Q: The target is a multiubiquitin domain-containing protein from Actinomycetota, possibly just one domain of it.

Target sequence: MENEKPGKGNDKPGSPGGGNGPKPVTIFVNTIAHQVAKDDISYEDVVHLAYPEGHGGQNPGYTVLYERANGNKAGSLGPGQSVKAKDGMIFDVTPTNLS

Starting minibinder: SSEVDALLRKIESESVSGLASWKNEFLSLVEKYVSLFNDKQRVDLKRIVKRFLNLEDLLADGIFGPSVVRRQALQQVREFRSLLREAEAQ

A model of the two together, with the target as the first chain:
Amino acid sequence: MENEKPGKGNDKPGSPGGGNGPKPVTIFVNTIAHQVAKDDISYEDVVHLAYPEGHGGQNPGYTVLYERANGNKAGSLGPGQSVKAKDGMIFDVTPTNLS
Amino acid sequence: SSEVDALLRKIESESVSGLASWKNEFLSLVEKYVSLFNDKQRVDLKRIVKRFLNLEDLLADGIFGPSVVRRQALQQVREFRSLLREAEAQ
Repeated sequence: MENEKPGKGNDKPGSPGGGNGPKPVTIFVNTIAHQVAKDDISYEDVVHLAYPEGHGGQNPGYTVLYERANGNKAGSLGPGQSVKAKDGMIFDVTPTNLS
Repeated sequence: SSEVDALLRKIESESVSGLASWKNEFLSLVEKYVSLFNDKQRVDLKRIVKRFLNLEDLLADGIFGPSVVRRQALQQVREFRSLLREAEAQ
């Protein structure tokens, strides 16, 4: 990906890798910060961020809860559901086989 | 082990001002039991420990409030307990 265009005069912010584009937002998934697009993020995407190598054991389900940092808006995601990622959102991903 | 349950009760009942104490107790338990874990379990353990260790900075920087810090501390210790139960059964 070429990240420079001399003489263009464009002042667009770059994507990762040096291009210009809209700024991502920061979310937290099980305390870990991630830069994601300011767009819908699915249950499956959030679970992958939380457990990119998978979680041991057999096909566990996950509980996915989310809220803003100050706790004013909270909700949950089930499989196939999405929510718009907003800066400062906090996701808790818990395997359902956690005892 | 009863030691992990005692830490969970401490985290449930104390002010989050005790976070450094919770961390030290948790890390002592990790060190005590680390030899029981196989290589796959140690991947999980490293994730659990990293997540717990993030809490002090997130609280101090005002990014997480006390309720979020408590909830995440509990979750990581519970994940550790589950991992330890798995290791004890193998």

A: All structures and binding outcomes here are computed predictions, not measurements.

Q: The first binder mutant is p.Phe64Tyr, in a loop where phenylalanine rests against target Phe28, Thr31 and Ile90. What would you expect it to do to binding strength?

A: Probably strengthen it. Tyrosine gives up Phe28 but stays against Thr31 and Ile90, and hydrogen-bonds to the Thr31 backbone. Binder Gln75 also gains a bond to target Tyr51. The hydroxyl likely adds a polar anchor while the ring still covers the surface. This mutant becomes the reference.

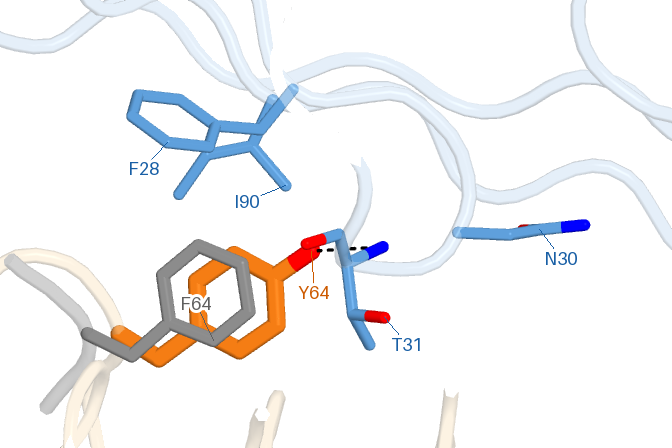
Binder p.Phe64Tyr with target Phe28, Asn30, Thr31 and Ile90, showing the old side chain in gray, the new one in orange and target residues in blue. Throughout, dashed lines are the polar contacts of just the one model drawn; the discussion ignores those that don't recur across predictions.

Q: Gln72, in the binder's fourth helix, hydrogen-bonds to target Asn30 and Asp92 and lies against Asn30 and Thr31. Is binding predicted to be better with p.Gln72Val?

A: No, far worse. Valine only grazes Thr31 and Asp92, and binder Arg51 and Asn54 each lose a hydrogen bond with Thr31. A short, nonpolar side chain cannot replace the amide's bonds, and the disturbance seems to spread to the neighboring helix. Gln72 stays.

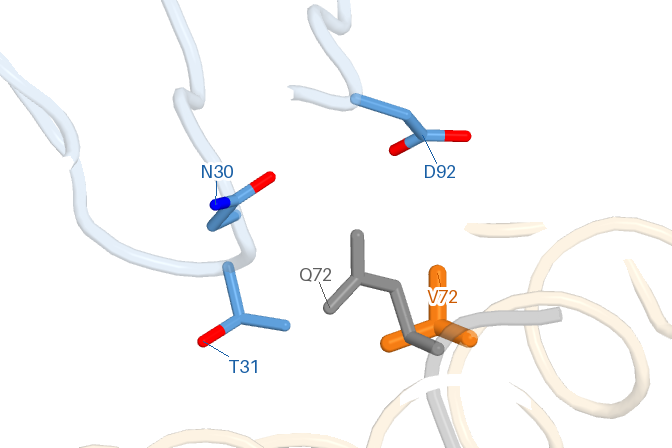
Binder p.Gln72Val with target Asn30, Thr31 and Asp92.

Q: Binder Ile63, in the loop, leans on target Phe28. Would p.Ile63Phe be a predicted gain or loss?

A: Neither one. Phenylalanine also meets Phe28, and binder Tyr64 now touches it too. The extra aromatic surface apparently adds little, so the reference is unchanged.

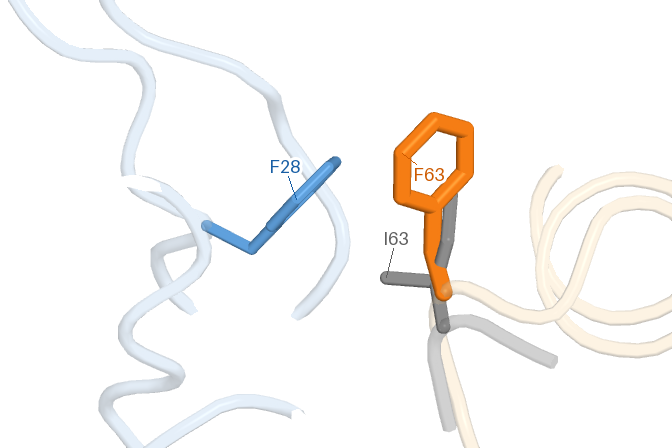
Binder p.Ile63Phe with target Phe28.

Q: Glu79, in the binder's fourth helix, hydrogen-bonds to target Tyr51 and sits against it and Leu98. True or false: relative to the reference, p.Glu79His is predicted to favor binding.

A: False; it is predicted to disfavor it. Histidine still touches both residues but loses the hydrogen bond, and binder Gln75 loses its bonds to target Tyr51 and the Val93 backbone. A carboxylate is probably the better partner for the tyrosine hydroxyl. Glu79 is kept.

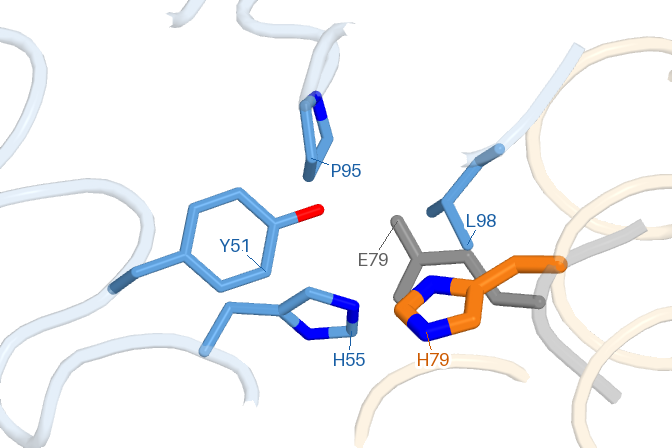
Binder p.Glu79His with target Tyr51, His55, Pro95 and Leu98.

Q: Further along that helix, Arg81 hydrogen-bonds to the backbone of target Ser99. Does p.Arg81Thr leave the predicted affinity intact?

A: Yes, essentially. Threonine makes no lasting contact with the target. Ser99 ends the target chain, and a bond to a potentially mobile tail may be worth little. The reference keeps Arg81.

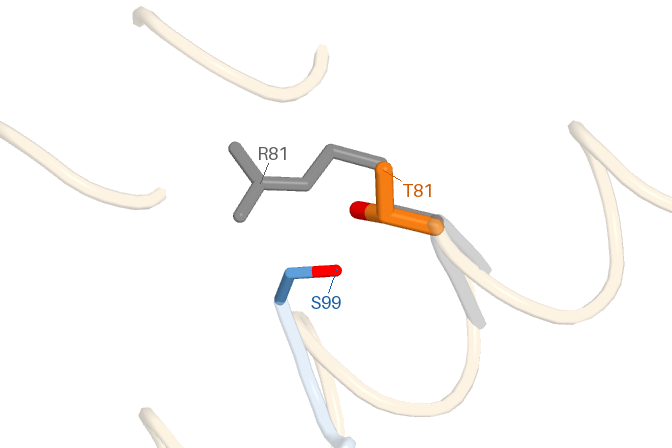
Binder p.Arg81Thr with target Ser99.

Q: Gln75, in the same helix, lies against target Thr94 and hydrogen-bonds to it, to Tyr51 and to the Val93 backbone. How does p.Gln75Leu alter modelled recognition of the target?

A: Recognition improves. Leucine drops those bonds but stays against Thr94, while binder Glu79 gains a hydrogen bond to target His55. Glutamine's bonds may hardly repay the cost of shedding water, whereas leucine offers nonpolar contact at a similar length. The new reference carries p.Phe64Tyr/p.Gln75Leu.

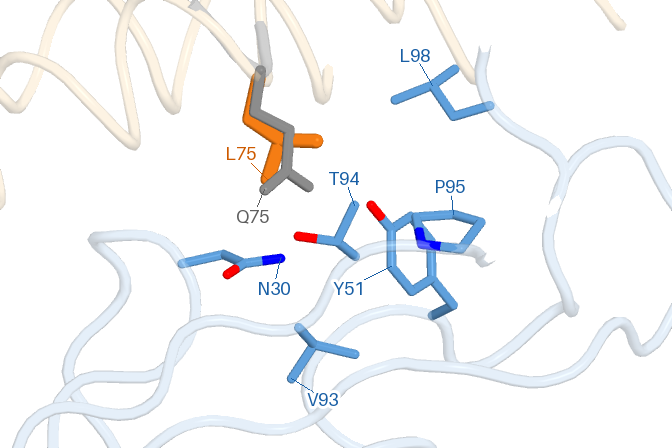
Binder p.Gln75Leu with target Asn30, Tyr51, Val93, Thr94, Pro95 and Leu98.

Q: That leucine rests on target Thr94. What should p.Leu75Val do to the strength of binding?

A: Probably weaken it greatly. Valine only brushes Thr94 and target Leu98. Both glutamine and leucine extend further and fare better, so reach seems essential here and nonpolar character alone is not enough. Leu75 stays.

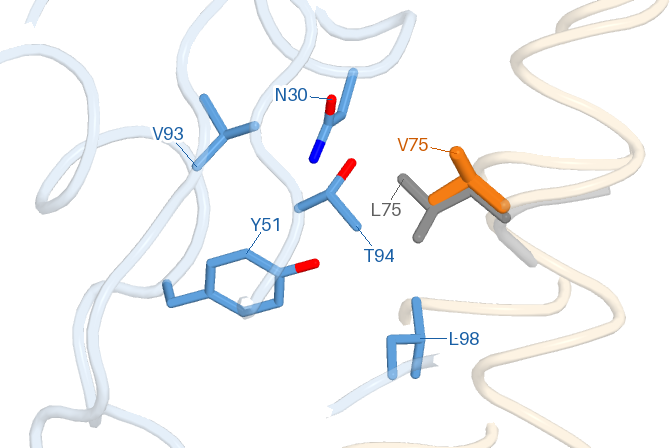
Binder p.Leu75Val with target Asn30, Tyr51, Val93, Thr94 and Leu98.

Q: Arg51, in the binder's third helix, lies along target Asn30 and Ile32. It hydrogen-bonds to the target's Ala50 backbone and, through its own backbone, to Thr31. Does the modelled binder bind better with p.Arg51Ile?

A: No, worse. Isoleucine touches Asn30, Thr31 and Ile32 without those bonds, and binder Asn54 loses its bond to the Thr31 backbone. The branched side chain may shift how the helix sits on Thr31. Arg51 is retained.

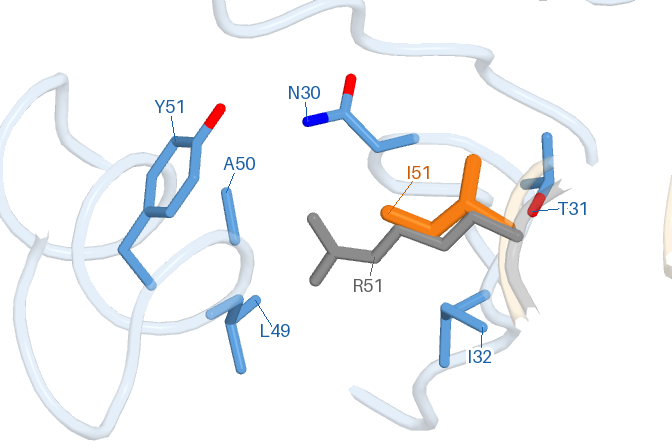
Binder p.Arg51Ile with target Asn30, Thr31, Ile32, Leu49, Ala50 and Tyr51.

Q: A turn earlier, binder Arg47 leans against target Tyr51. Would p.Arg47Ala be a gain or a loss for computed binding?

A: Neither. Alanine has no stable target contact, and binder Arg51 lets go of target Asn30 and the Ala50 backbone. Those contacts look dispensable, which suggests that the trouble with p.Arg51Ile lies more around Thr31. The reference stands.

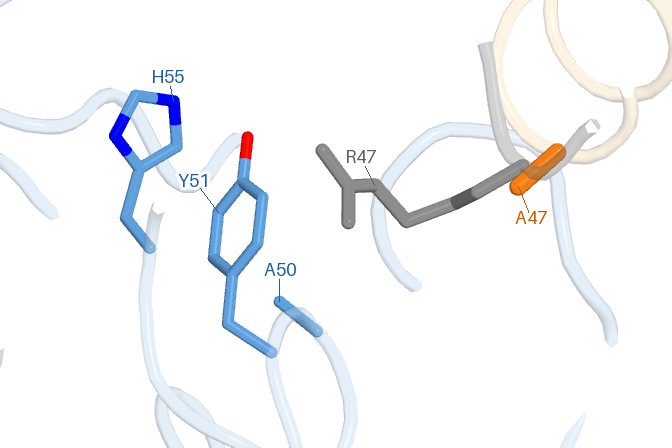
Binder p.Arg47Ala with target Ala50, Tyr51 and His55.

Q: Back in the loop, Ile63 touches target Phe28. True or false: p.Ile63Val would favor binding in the predictions.

A: False; predicted binding is about the same. Valine still reaches Phe28. With valine, isoleucine and phenylalanine performing alike, this position seems to accept nonpolar side chains of varied size. Ile63 remains.

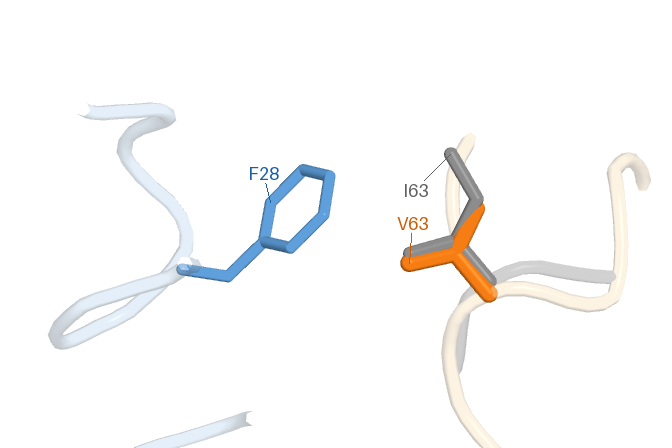
Binder p.Ile63Val with target Phe28.

Q: Ser82, in the binder's fourth helix, just skims target Leu98. Is the expected affinity intact with p.Ser82Ile?

A: Yes, it is about unchanged. Isoleucine settles against Leu98, but binder Arg78 loses its contact there. One contact may simply replace the other, and the edit is not carried forward.

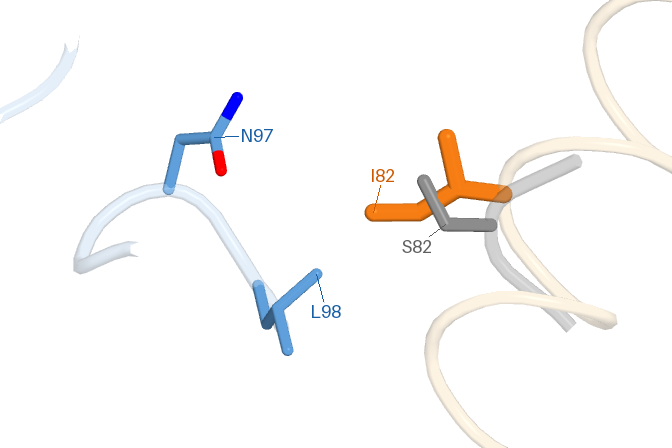
Binder p.Ser82Ile with target Asn97 and Leu98.

Q: Leu58, in the binder's third helix, covers target Phe28 and Thr31. How does p.Leu58Lys change predicted recognition?

A: Recognition worsens. Lysine keeps Phe28 but loses Thr31, as does binder Leu55. A flexible, charged side chain is probably a poor substitute for leucine over the ring and the threonine methyl group. Leu58 stays.

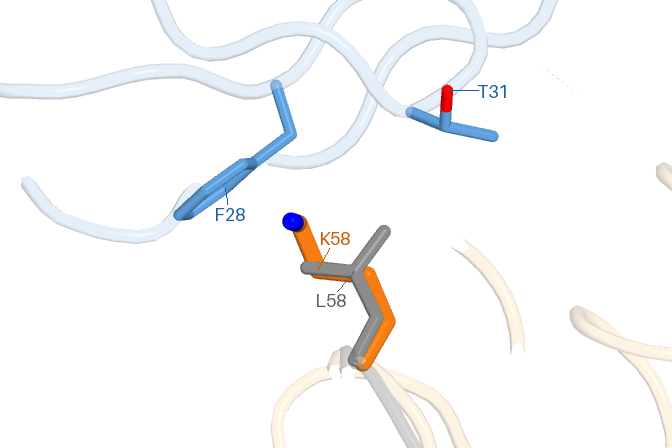
Binder p.Leu58Lys with target Phe28 and Thr31.

Q: Nearby, binder Asn54 hydrogen-bonds to both the side chain and backbone of target Thr31. What would you expect p.Asn54His to do to binding, if anything?

A: Probably nothing. Histidine preserves both bonds and also lies against Thr31. Its ring nitrogens can apparently stand in for the amide, with no clear benefit from the added contact. The reference keeps Asn54.

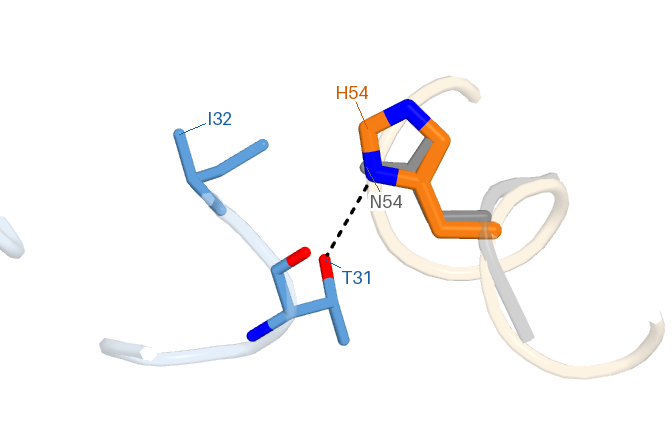
Binder p.Asn54His with target Thr31 and Ile32.

Q: Returning to binder Gln72, which bonds to target Asn30 and Asp92 and touches Thr31, does p.Gln72Leu give better predicted binding?

A: No, much worse. Leucine reaches Asn30 and Asp92 but cannot hydrogen-bond to them, and binder Val68 settling against target Ile90 does not compensate. Since valine also fares badly, the likely need is for polar bonding, which extra length cannot supply. Gln72 is kept.

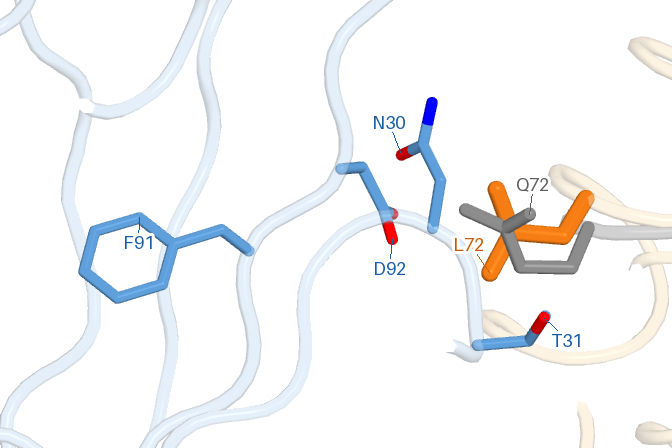
Binder p.Gln72Leu with target Asn30, Thr31, Phe91 and Asp92.

Q: Val68, in the same helix, lightly touches target Glu67, Ile90 and Asp92. Would p.Val68Asp be a predicted gain or loss?

A: A large loss. The mutant cannot be placed reliably on the target, so its contacts are unknown. In the reference arrangement, aspartate would sit beside two acidic residues and a nonpolar one, making charge repulsion a plausible cause. Val68 stays.

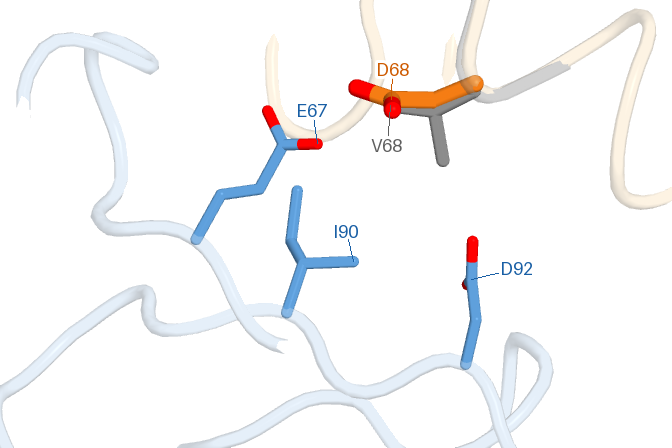
Binder p.Val68Asp, laid onto the reference pose, with target Glu67, Ile90 and Asp92.

Q: In the binder's loop, Tyr64 bonds to the target's Thr31 backbone and rests on Thr31 and Ile90. True or false: p.Tyr64Asn is expected to favor binding.

A: False; it is expected to disfavor it strongly. No trustworthy arrangement of the complex emerges. Asparagine can form hydrogen bonds, but it probably lacks the reach and broad surface of the ring. Tyr64 is retained.

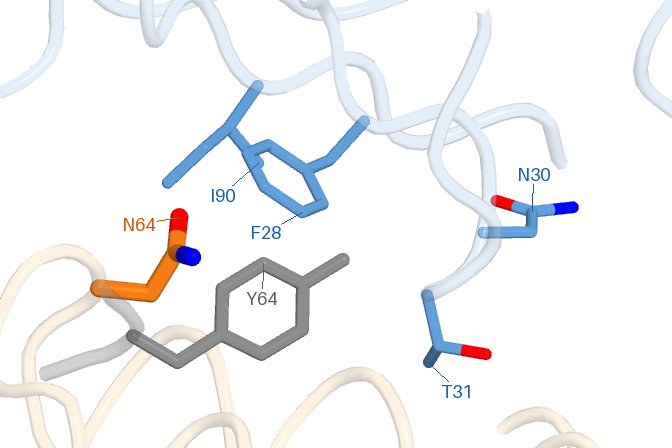
Binder p.Tyr64Asn, laid onto the reference pose, with target Phe28, Asn30, Thr31 and Ile90.

Q: Binder Arg47 again, against target Tyr51: does p.Arg47Leu leave the computed affinity intact?

A: Yes. Leucine, like alanine, finds no persistent partner on the target, which supports the idea that this position contributes little. The reference is unchanged.

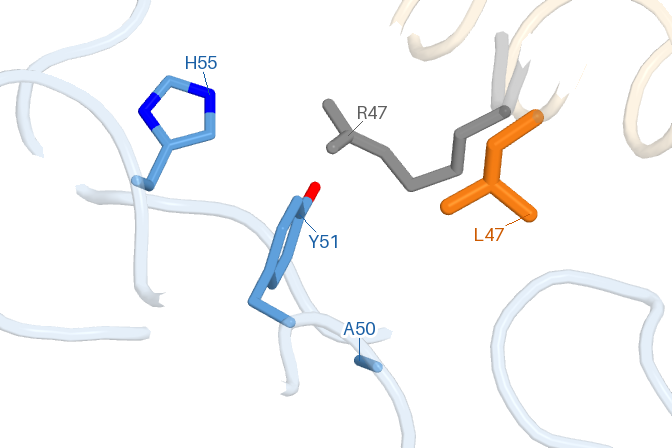
Binder p.Arg47Leu with target Ala50, Tyr51 and His55.

Q: Arg85, late in the binder's fourth helix, makes only glancing contact with target Ser99. How does p.Arg85Tyr alter recognition in the predictions?

A: Recognition is about the same. Tyrosine does not engage the target consistently, probably because this position lies at the fringe of the interface. Arg85 stays.

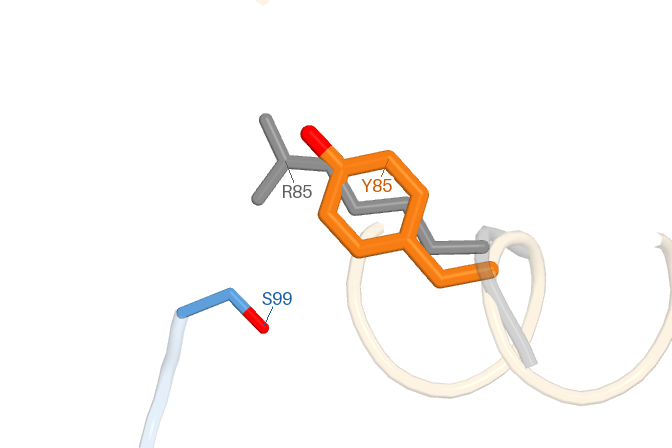
Binder p.Arg85Tyr with target Ser99.

Q: Binder Tyr64 spans target Thr31 and Ile90 and bonds to the Thr31 backbone. What would you expect from p.Tyr64Ser for binding strength?

A: Probably a severe weakening. Serine only grazes Ile90, and binder Arg47 loses touch with target Tyr51. Phenylalanine does far better than serine or asparagine, so the ring seems to be the main requirement, with a hydroxyl helping when the ring positions it. Tyr64 remains.

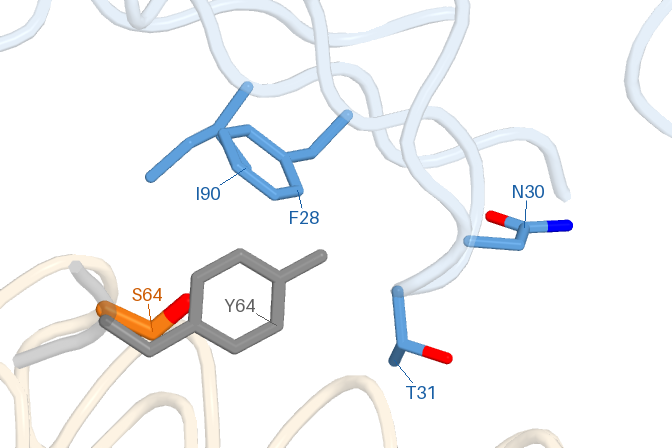
Binder p.Tyr64Ser with target Phe28, Asn30, Thr31 and Ile90.

Q: Which design is best overall?

A: The one carrying p.Phe64Tyr/p.Gln75Leu. It is predicted to bind far better than the starting design, and its interface is modelled with confidence.

Final sequence: SSEVDALLRKIESESVSGLASWKNEFLSLVEKYVSLFNDKQRVDLKRIVKRFLNLEDLLADGIYGPSVVRRQALLQVREFRSLLREAEAQ

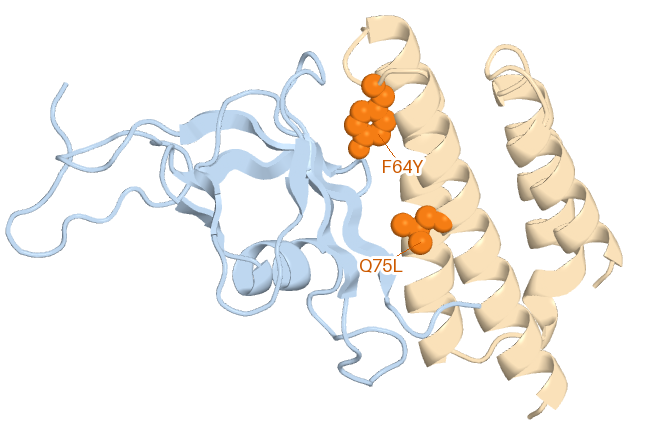
The whole final complex, with the target in pale blue, the binder in pale orange and the side chains that differ from the start as orange spheres.

Q: What does this target want from a binder?

A: The predictions favor a close fit around target Thr31, with nonpolar cover on its neighbors Phe28 and Ile90. On the binder, that means an aromatic ring at 64, preferably tyrosine, leucine at 58, arginine at 51, and a hydrogen-bonding residue such as asparagine or histidine at 54.

Along the fourth helix, they favor glutamine at 72 to bridge target Asn30 and Asp92, leucine at 75 to reach Thr94, and glutamate at 79 to bond with Tyr51 and His55. Binder Arg71 forms salt bridges with target Glu67 and Asp92, though no mutant tests their worth. Binder positions 47, 63, 81, 82 and 85 tolerate the edits tried without a predicted gain.

The predictions argue against small polar residues at 64, nonpolar ones at 72, a short side chain at 75, isoleucine at 51, lysine at 58, histidine at 79, and a negative charge at 68 beside the target's acidic pair.